Interviewer: The target is a PH domain-containing protein from Bacillaceae: MQVTTQQIKQMLKEDEQLLATRRCSLLTYIFTFTPRPGVLAATTERLMFVGDYLIQPGELVETYDYTTIQKFRLKRGLFYPRFSLKVKGDQVQFKYLSDSQPQAFIELVNAQRKHVR

The starting nanobody, numbered sequentially along its chain, is: QVQLQESGGGLVQAGGSLRLSCAASERLSSFAGMGWFRQGPGKEREFAAAILMDVRYTYYADSVKGRFTISRDNDKNTVYLQMNSLKPDDTAVYYCAAQKKRPSGTRYFLYGMNYWGQGTQVTVSS

Structure prediction before any mutation:
Amino acid sequence: MQVTTQQIKQMLKEDEQLLATRRCSLLTYIFTFTPRPGVLAATTERLMFVGDYLIQPGELVETYDYTTIQKFRLKRGLFYPRFSLKVKGDQVQFKYLSDSQPQAFIELVNAQRKHVR
Amino acid sequence: QVQLQESGGGLVQAGGSLRLSCAASERLSSFAGMGWFRQGPGKEREFAAAILMDVRYTYYADSVKGRFTISRDNDKNTVYLQMNSLKPDDTAVYYCAAQKKRPSGTRYFLYGMNYWGQGTQVTVSS
Repeated sequence: MQVTTQQIKQMLKEDEQLLATRRCSLLTYIFTFTPRPGVLAATTERLMFVGDYLIQPGELVETYDYTTIQKFRLKRGLFYPRFSLKVKGDQVQFKYLSDSQPQAFIELVNAQRKHVR
Repeated sequence: QVQLQESGGGLVQAGGSLRLSCAASERLSSFAGMGWFRQGPGKEREFAAAILMDVRYTYYADSVKGRFTISRDNDKNTVYLQMNSLKPDDTAVYYCAAQKKRPSGTRYFLYGMNYWGQGTQVTVSS
């Protein structure tokens, strides 16, 4: 089942606001052979991936405080386009197929990173 | 090493209530999430309830929705399972489980629990 924007909003802290979302698939070393579809959400506090679910939302959730993000950019080339996230000690990629303005999402997230220091 | 200690199990009549406690040896903020699993007689262990630590989210197996409530007390490093309207089918050993945070970011996956308590028996008589 696909996670919805309303379901993601229910997961946020009281003063935390959802700024933008992008439907994508999580690619990590654990899920390399089985990409996990879901939503990458930018909030006022963090970048958050919420996976699509079998029974209930919240079966897979990844959060990255903006202060822990070292780099967030697009990667292109011979592979599908990806959001590439570098954090301390890890690199996470999110494959997307249909996104008319992927650079706008990158710019929004990186602007939030500058605000939280 | 993380230690989880359940308590509050016992014998109760159908329709009754119990509250289980799971005391952790570390602050709850060191975990990505915690939950309760149960194993009934002759059955496989199954998910019952979970609470995520970095997001305001709890969720339940369909069989316990509306009857069970998971909550936390950060000052006591304790997670609770309030069980109401108990049925004989709720008879099981209840296990507390936890998933620790990673240094680089918080990953929570329901089946990624790597710390488990010893279990507490709940018996619901008809």

Designer: Every structure and change in binding discussed here is predicted, not measured.

Interviewer: Take binder mutant D54→N/R107→K/Y108→T. In CDR2, D54 hydrogen-bonds through backbone to target R46. In CDR3, R107 salt-bridges target E62 and Y108 pairs backbones with target V61. Is weaker binding predicted?

Designer: Yes, far weaker binding is predicted, with no reliable pose. Lysine keeps the charge, but that evidently isn't enough here. The starting design remains the reference.

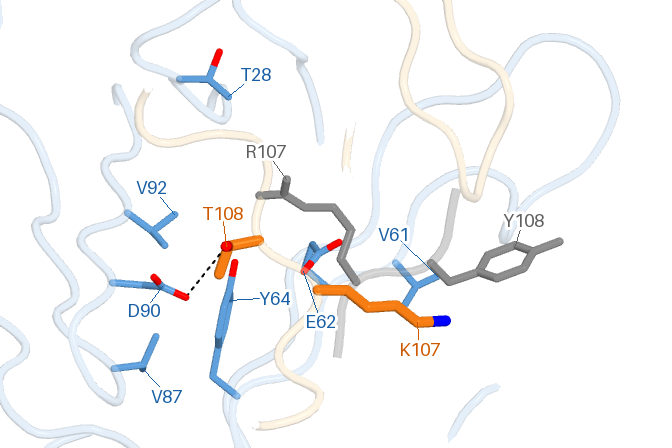
R107→K/Y108→T near target V61 and E62, with old side chains gray, new ones orange and target residues blue. The close-ups each come from a single predicted structure, whose polar contacts are dashed; some don't hold up in repeat predictions, and the text doesn't count them.

Interviewer: In R56→Q/F109→Y, the old arginine pairs backbones with target M11 and touches L12 and K13; the phenylalanine rests on target L60. Does predicted binding drop?

Designer: No, predicted binding climbs, making this the reference. Q56 keeps the backbone bond and target K13 contact. Y109 adds target F31, and Y108 now touches target E59. Broader aromatic packing may help, though neither substitution is isolated.

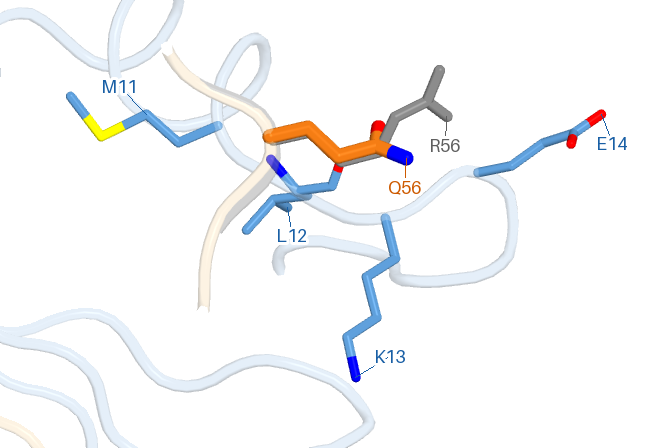
R56→Q beside target M11, L12 and K13.

Interviewer: Assess whether Q56→R/Y59→R/G105→F damages modelled binding. Q56 holds target M11 and K13, Y59 lies against target Q56, G58 and E59, and G105 grazes target T63 and Y64.

Designer: It doesn't; predicted binding improves, and all three carry forward. R56 regains target L12. R59 salt-bridges target E59 and hydrogen-bonds to the P57 backbone. F105 nestles against target E62, Y64, V87, D90 and V92. Pairing charges and covering a partly hydrophobic patch probably outweigh Y108 losing its packing against target E59.

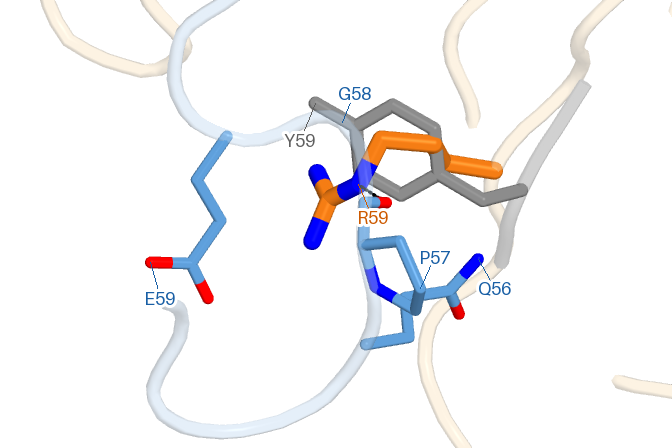
Y59→R beside target P57, G58 and E59.

Interviewer: What is R56→M/Y57→L/R59→N likely to do? R56 binds target M11, Y57 contacts target M11, P57 and G58, and R59 bridges to target E59.

Designer: It is expected to diminish binding greatly. The pose shifts, M56 and N59 lose steady contact, and L57 meets target T32 instead. F105 also loses some packing, suggesting that CDR2 helps position CDR3.

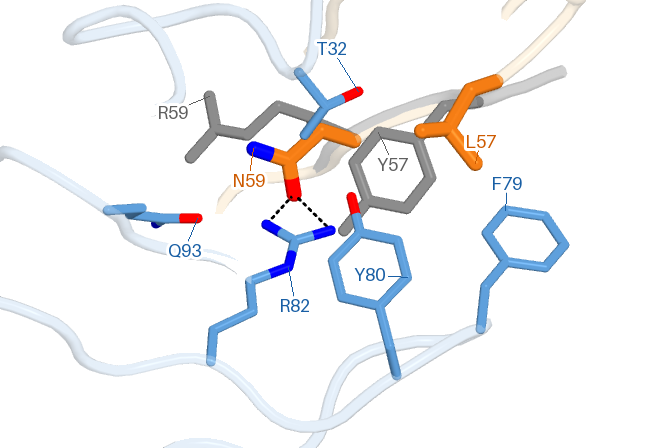
R59→N/Y57→L with target T32, F79 and Y80, the old binder overlaid.

Interviewer: T106→R/R107→Y/Y109→W changes residues that respectively pair backbones with target T63, salt-bridge E62 and touch L60. Does recognition improve?

Designer: No, predicted recognition worsens sharply, and no convincing pose emerges. Tyrosine cannot form that salt bridge, and the added bulk may crowd the target strand.

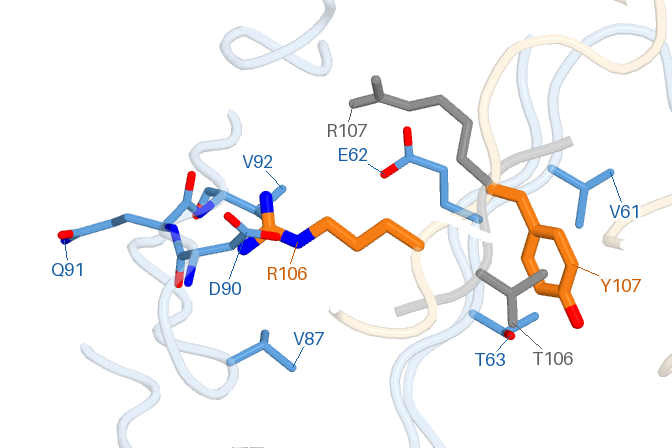
T106→R/R107→Y overlaid on the reference pose near target E62 and T63.

Interviewer: Suppose the reference acquires D54→S/R59→Y/F105→G. D54 bonds to target R46, R59 to target P57 and E59, and F105 covers the target's Y64 patch. Which way would predicted binding move?

Designer: Far downward, most likely. S54 keeps its backbone bond and Y59 bonds to the target G58 backbone, but the E59 salt bridge disappears. G105 only brushes target T63, and R102 loses its bridge to target D90. Those losses plausibly explain the fall.

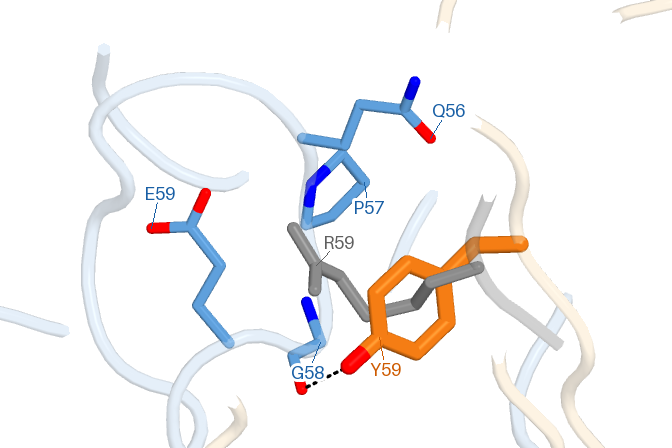
R59→Y beside target Q56, G58 and E59.

Interviewer: In V55→I/R56→G/Y108→P, V55 and R56 contact target M11, while Y108 pairs with target V61. Is weaker binding expected?

Designer: Yes, much weaker binding is expected, with no dependable pose. Proline lacks the backbone hydrogen used in strand pairing, and glycine may loosen CDR2.

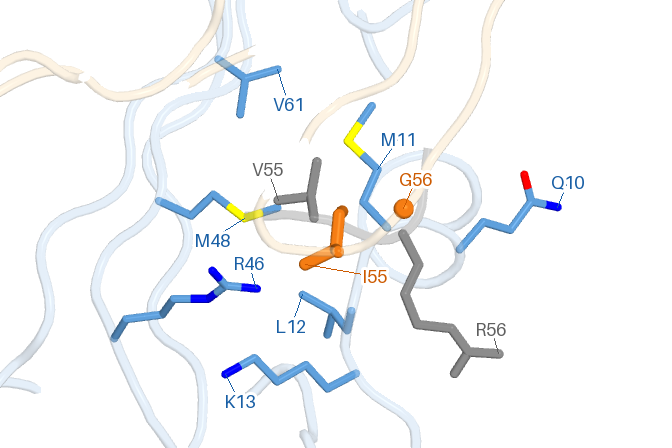
R56→G/V55→I overlaid on the reference pose near target M11 and K13.

Interviewer: Judge L52→T/Y109→N, where L52 leans on target V61 and Y109 on target L60. Does computed binding drop?

Designer: Yes, it drops steeply in the prediction, and placement becomes uncertain. Smaller, more polar side chains probably cover these hydrophobic residues poorly.

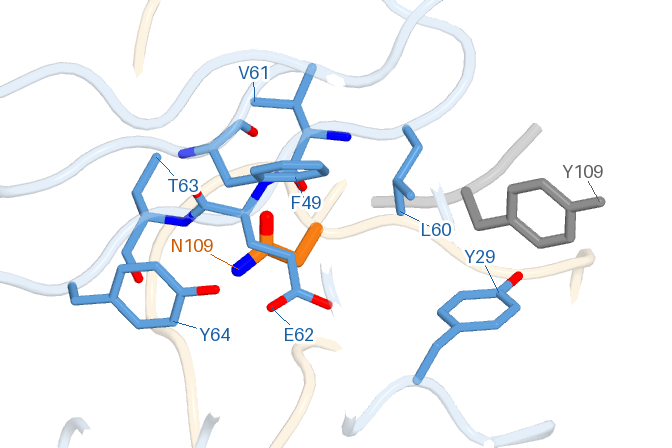
Y109→N overlaid on the reference pose near target L60.

Interviewer: R56 pairs backbones with target M11, Y109 touches target L60, and L110 both pairs with and rests against target E59. Is R56→N/Y109→F/L110→R expected to damage binding?

Designer: It is; predicted binding suffers badly, with no trustworthy pose. Phenylalanine is accommodated in the starting design, so suspicion falls more on the other substitutions. Offering target E59 another arginine brings no rescue.

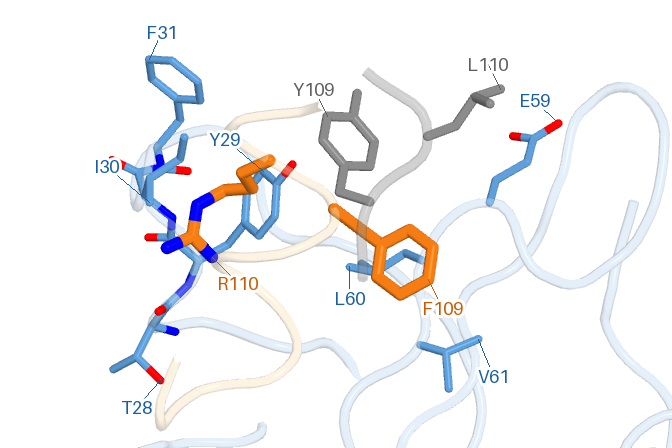
L110→R/Y109→F overlaid on the reference pose near target F31, E59 and L60.

Interviewer: What might D54→E/Y57→H/Y111→G do? D54 bonds to target R46, Y57 touches target M11 and G58 and bonds to P57, and Y111 in CDR3 has no stable contact.

Designer: It is predicted to enhance binding, so this becomes the reference. E54 keeps its backbone bond, H57 retains target M11 and G58 but loses P57, and G111 stays uninvolved. V55 gains target V61, R56 gains packing with target M11 and E14, and R59 leaves target G58. CDR2 may settle more comfortably, but the contacts don't reveal which substitution helps.

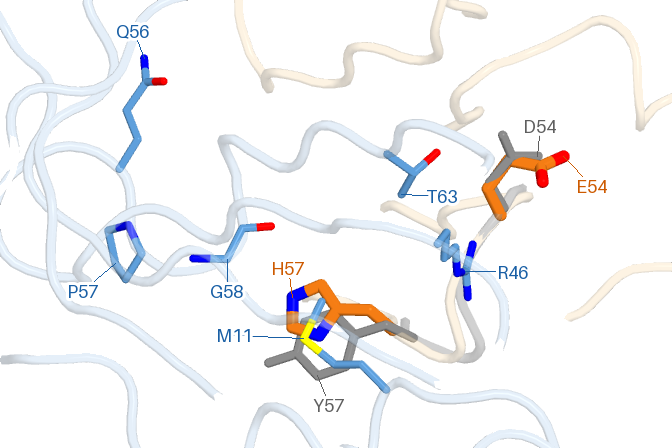
Y57→H/D54→E near target M11, R46 and G58.

Interviewer: Does R59→Y/F105→G/Y108→F improve recognition? R59 bonds to target P57 and E59, F105 covers the target's Y64 patch, and Y108 pairs with target V61.

Designer: No, predicted recognition is far worse. F108 keeps its backbone bond, but Y59 merely rests on target Q56 and G58, and G105 skims target T63 and Y64. Both mutants reverting 59 and 105 fall sharply, implicating that pair without separating them.

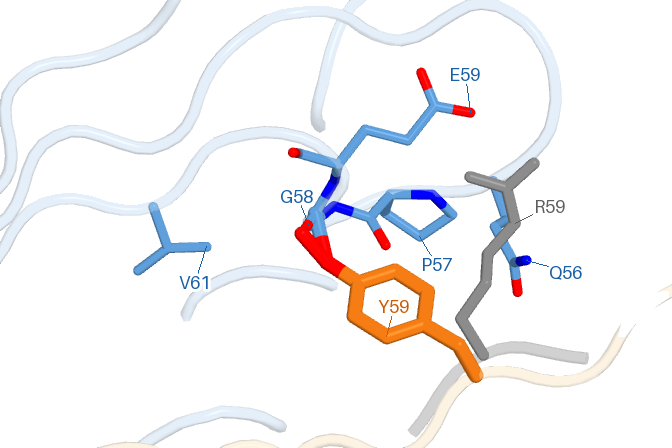
R59→Y beside target Q56, G58 and E59.

Interviewer: Imagine R56→P/S104→D. R56 pairs backbones with target M11, while S104 touches target V87 and hydrogen-bonds to D90. Where would modelled binding go?

Designer: Sharply downward, most likely; no credible pose is found. Proline could disrupt the backbone pairing, and aspartate could repel target D90.

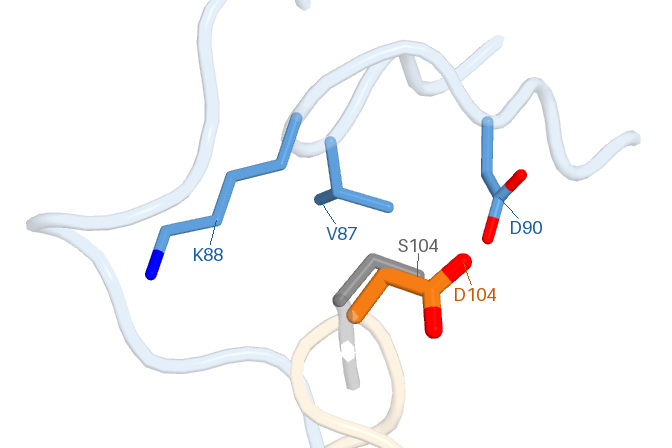
S104→D overlaid on the reference pose near target V87 and D90.

Interviewer: For R107→G/Y108→W/Y109→T, R107 contacts target I30 and E62, Y108 pairs with target V61, and Y109 covers target I30, F31 and L60. Would weaker binding be predicted?

Designer: Yes, far weaker binding is predicted, without a settled pose. Removing both the charge and the ring at 109 probably strips support from the paired strand.

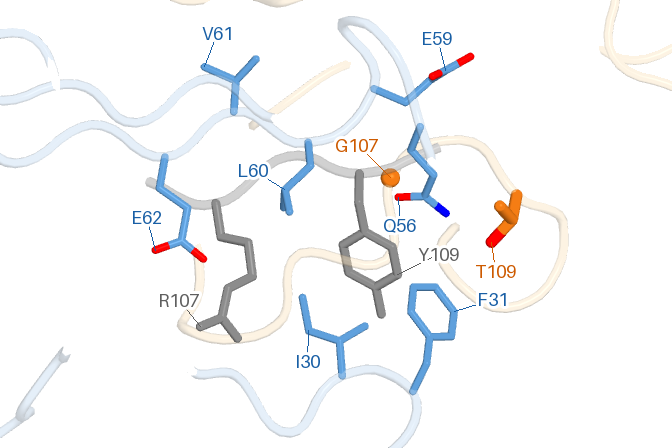
Y109→T/R107→G overlaid on the reference pose near target I30, F31, L60 and E62.

Interviewer: Judge V55→M/T106→N/R107→S. V55 touches target M11 and V61, T106 pairs with target T63, and R107 salt-bridges target E62. Does predicted binding drop?

Designer: Yes, modelled binding drops heavily as the pose shifts. M55 adds target M48 and N106 keeps its backbone bond, but S107 offers target E62 a hydrogen bond without a charge. Y109 also leaves target L60. The extra methionine contact apparently cannot compensate.

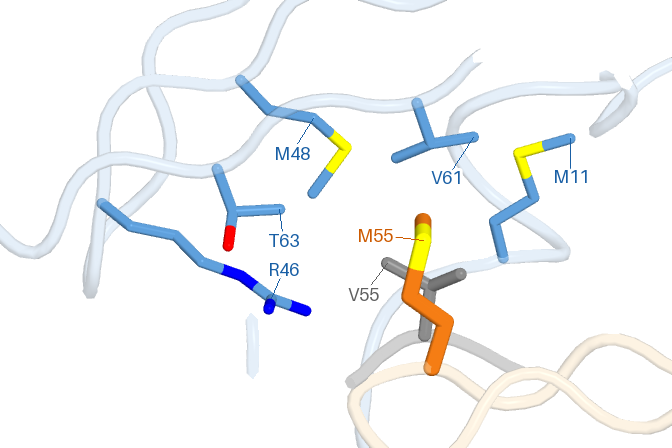
V55→M near target M11, M48 and V61.

Interviewer: Assess whether V55→M/R107→L/L110→I damages computed binding. The old residues contact target M11 and V61, I30 and E62, and E59, respectively.

Designer: It does; predicted binding suffers greatly, and the pose is unresolved. Leucine cannot balance target E62's charge, a plausible cause, though methionine's length or isoleucine's branching could contribute.

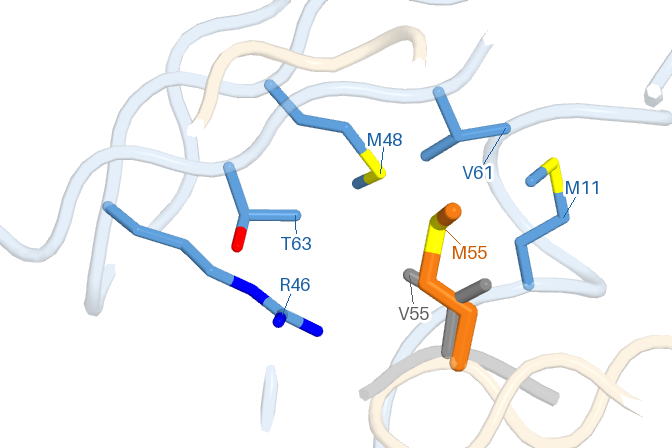
V55→M overlaid on the reference pose near target M11, M48 and V61.

Interviewer: Which design is best overall?

Designer: The reference carrying D54→E/Y57→H/Y59→R/G105→F/F109→Y/Y111→G, with a confidently modelled interface and far better predicted binding than the start: QVQLQESGGGLVQAGGSLRLSCAASERLSSFAGMGWFRQGPGKEREFAAAILMEVRHTRYADSVKGRFTISRDNDKNTVYLQMNSLKPDDTAVYYCAAQKKRPSFTRYYLGGMNYWGQGTQVTVSS

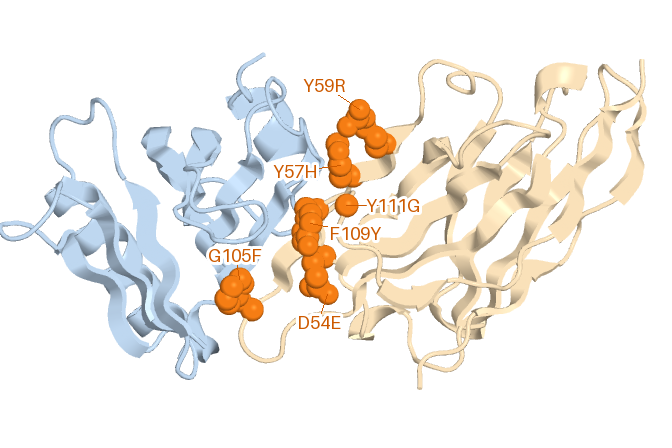
The final complex, target pale blue and binder pale orange, with changed side chains as orange spheres.

Interviewer: What does this target want from a binder?

Designer: The predictions favor a CDR3 whose backbone at 106, 108 and 110 pairs with target T63, V61 and E59. Around it, they favor arginines at binder 59, 102 and 107, facing target E59, D90 and E62. Aromatic rings suit binder 105, over target Y64, V87 and V92, and binder 109, over target I30, F31 and L60. In CDR2, hydrophobic L52 and V55 cover target V61, while 56 pairs backbones with target M11.

They disfavor proline at backbone-pairing positions, an acid beside target D90, and small residues replacing those rings. Every mutant replacing R107 fares badly, even with lysine. Since substitutions always come in groups, these preferences remain inferences.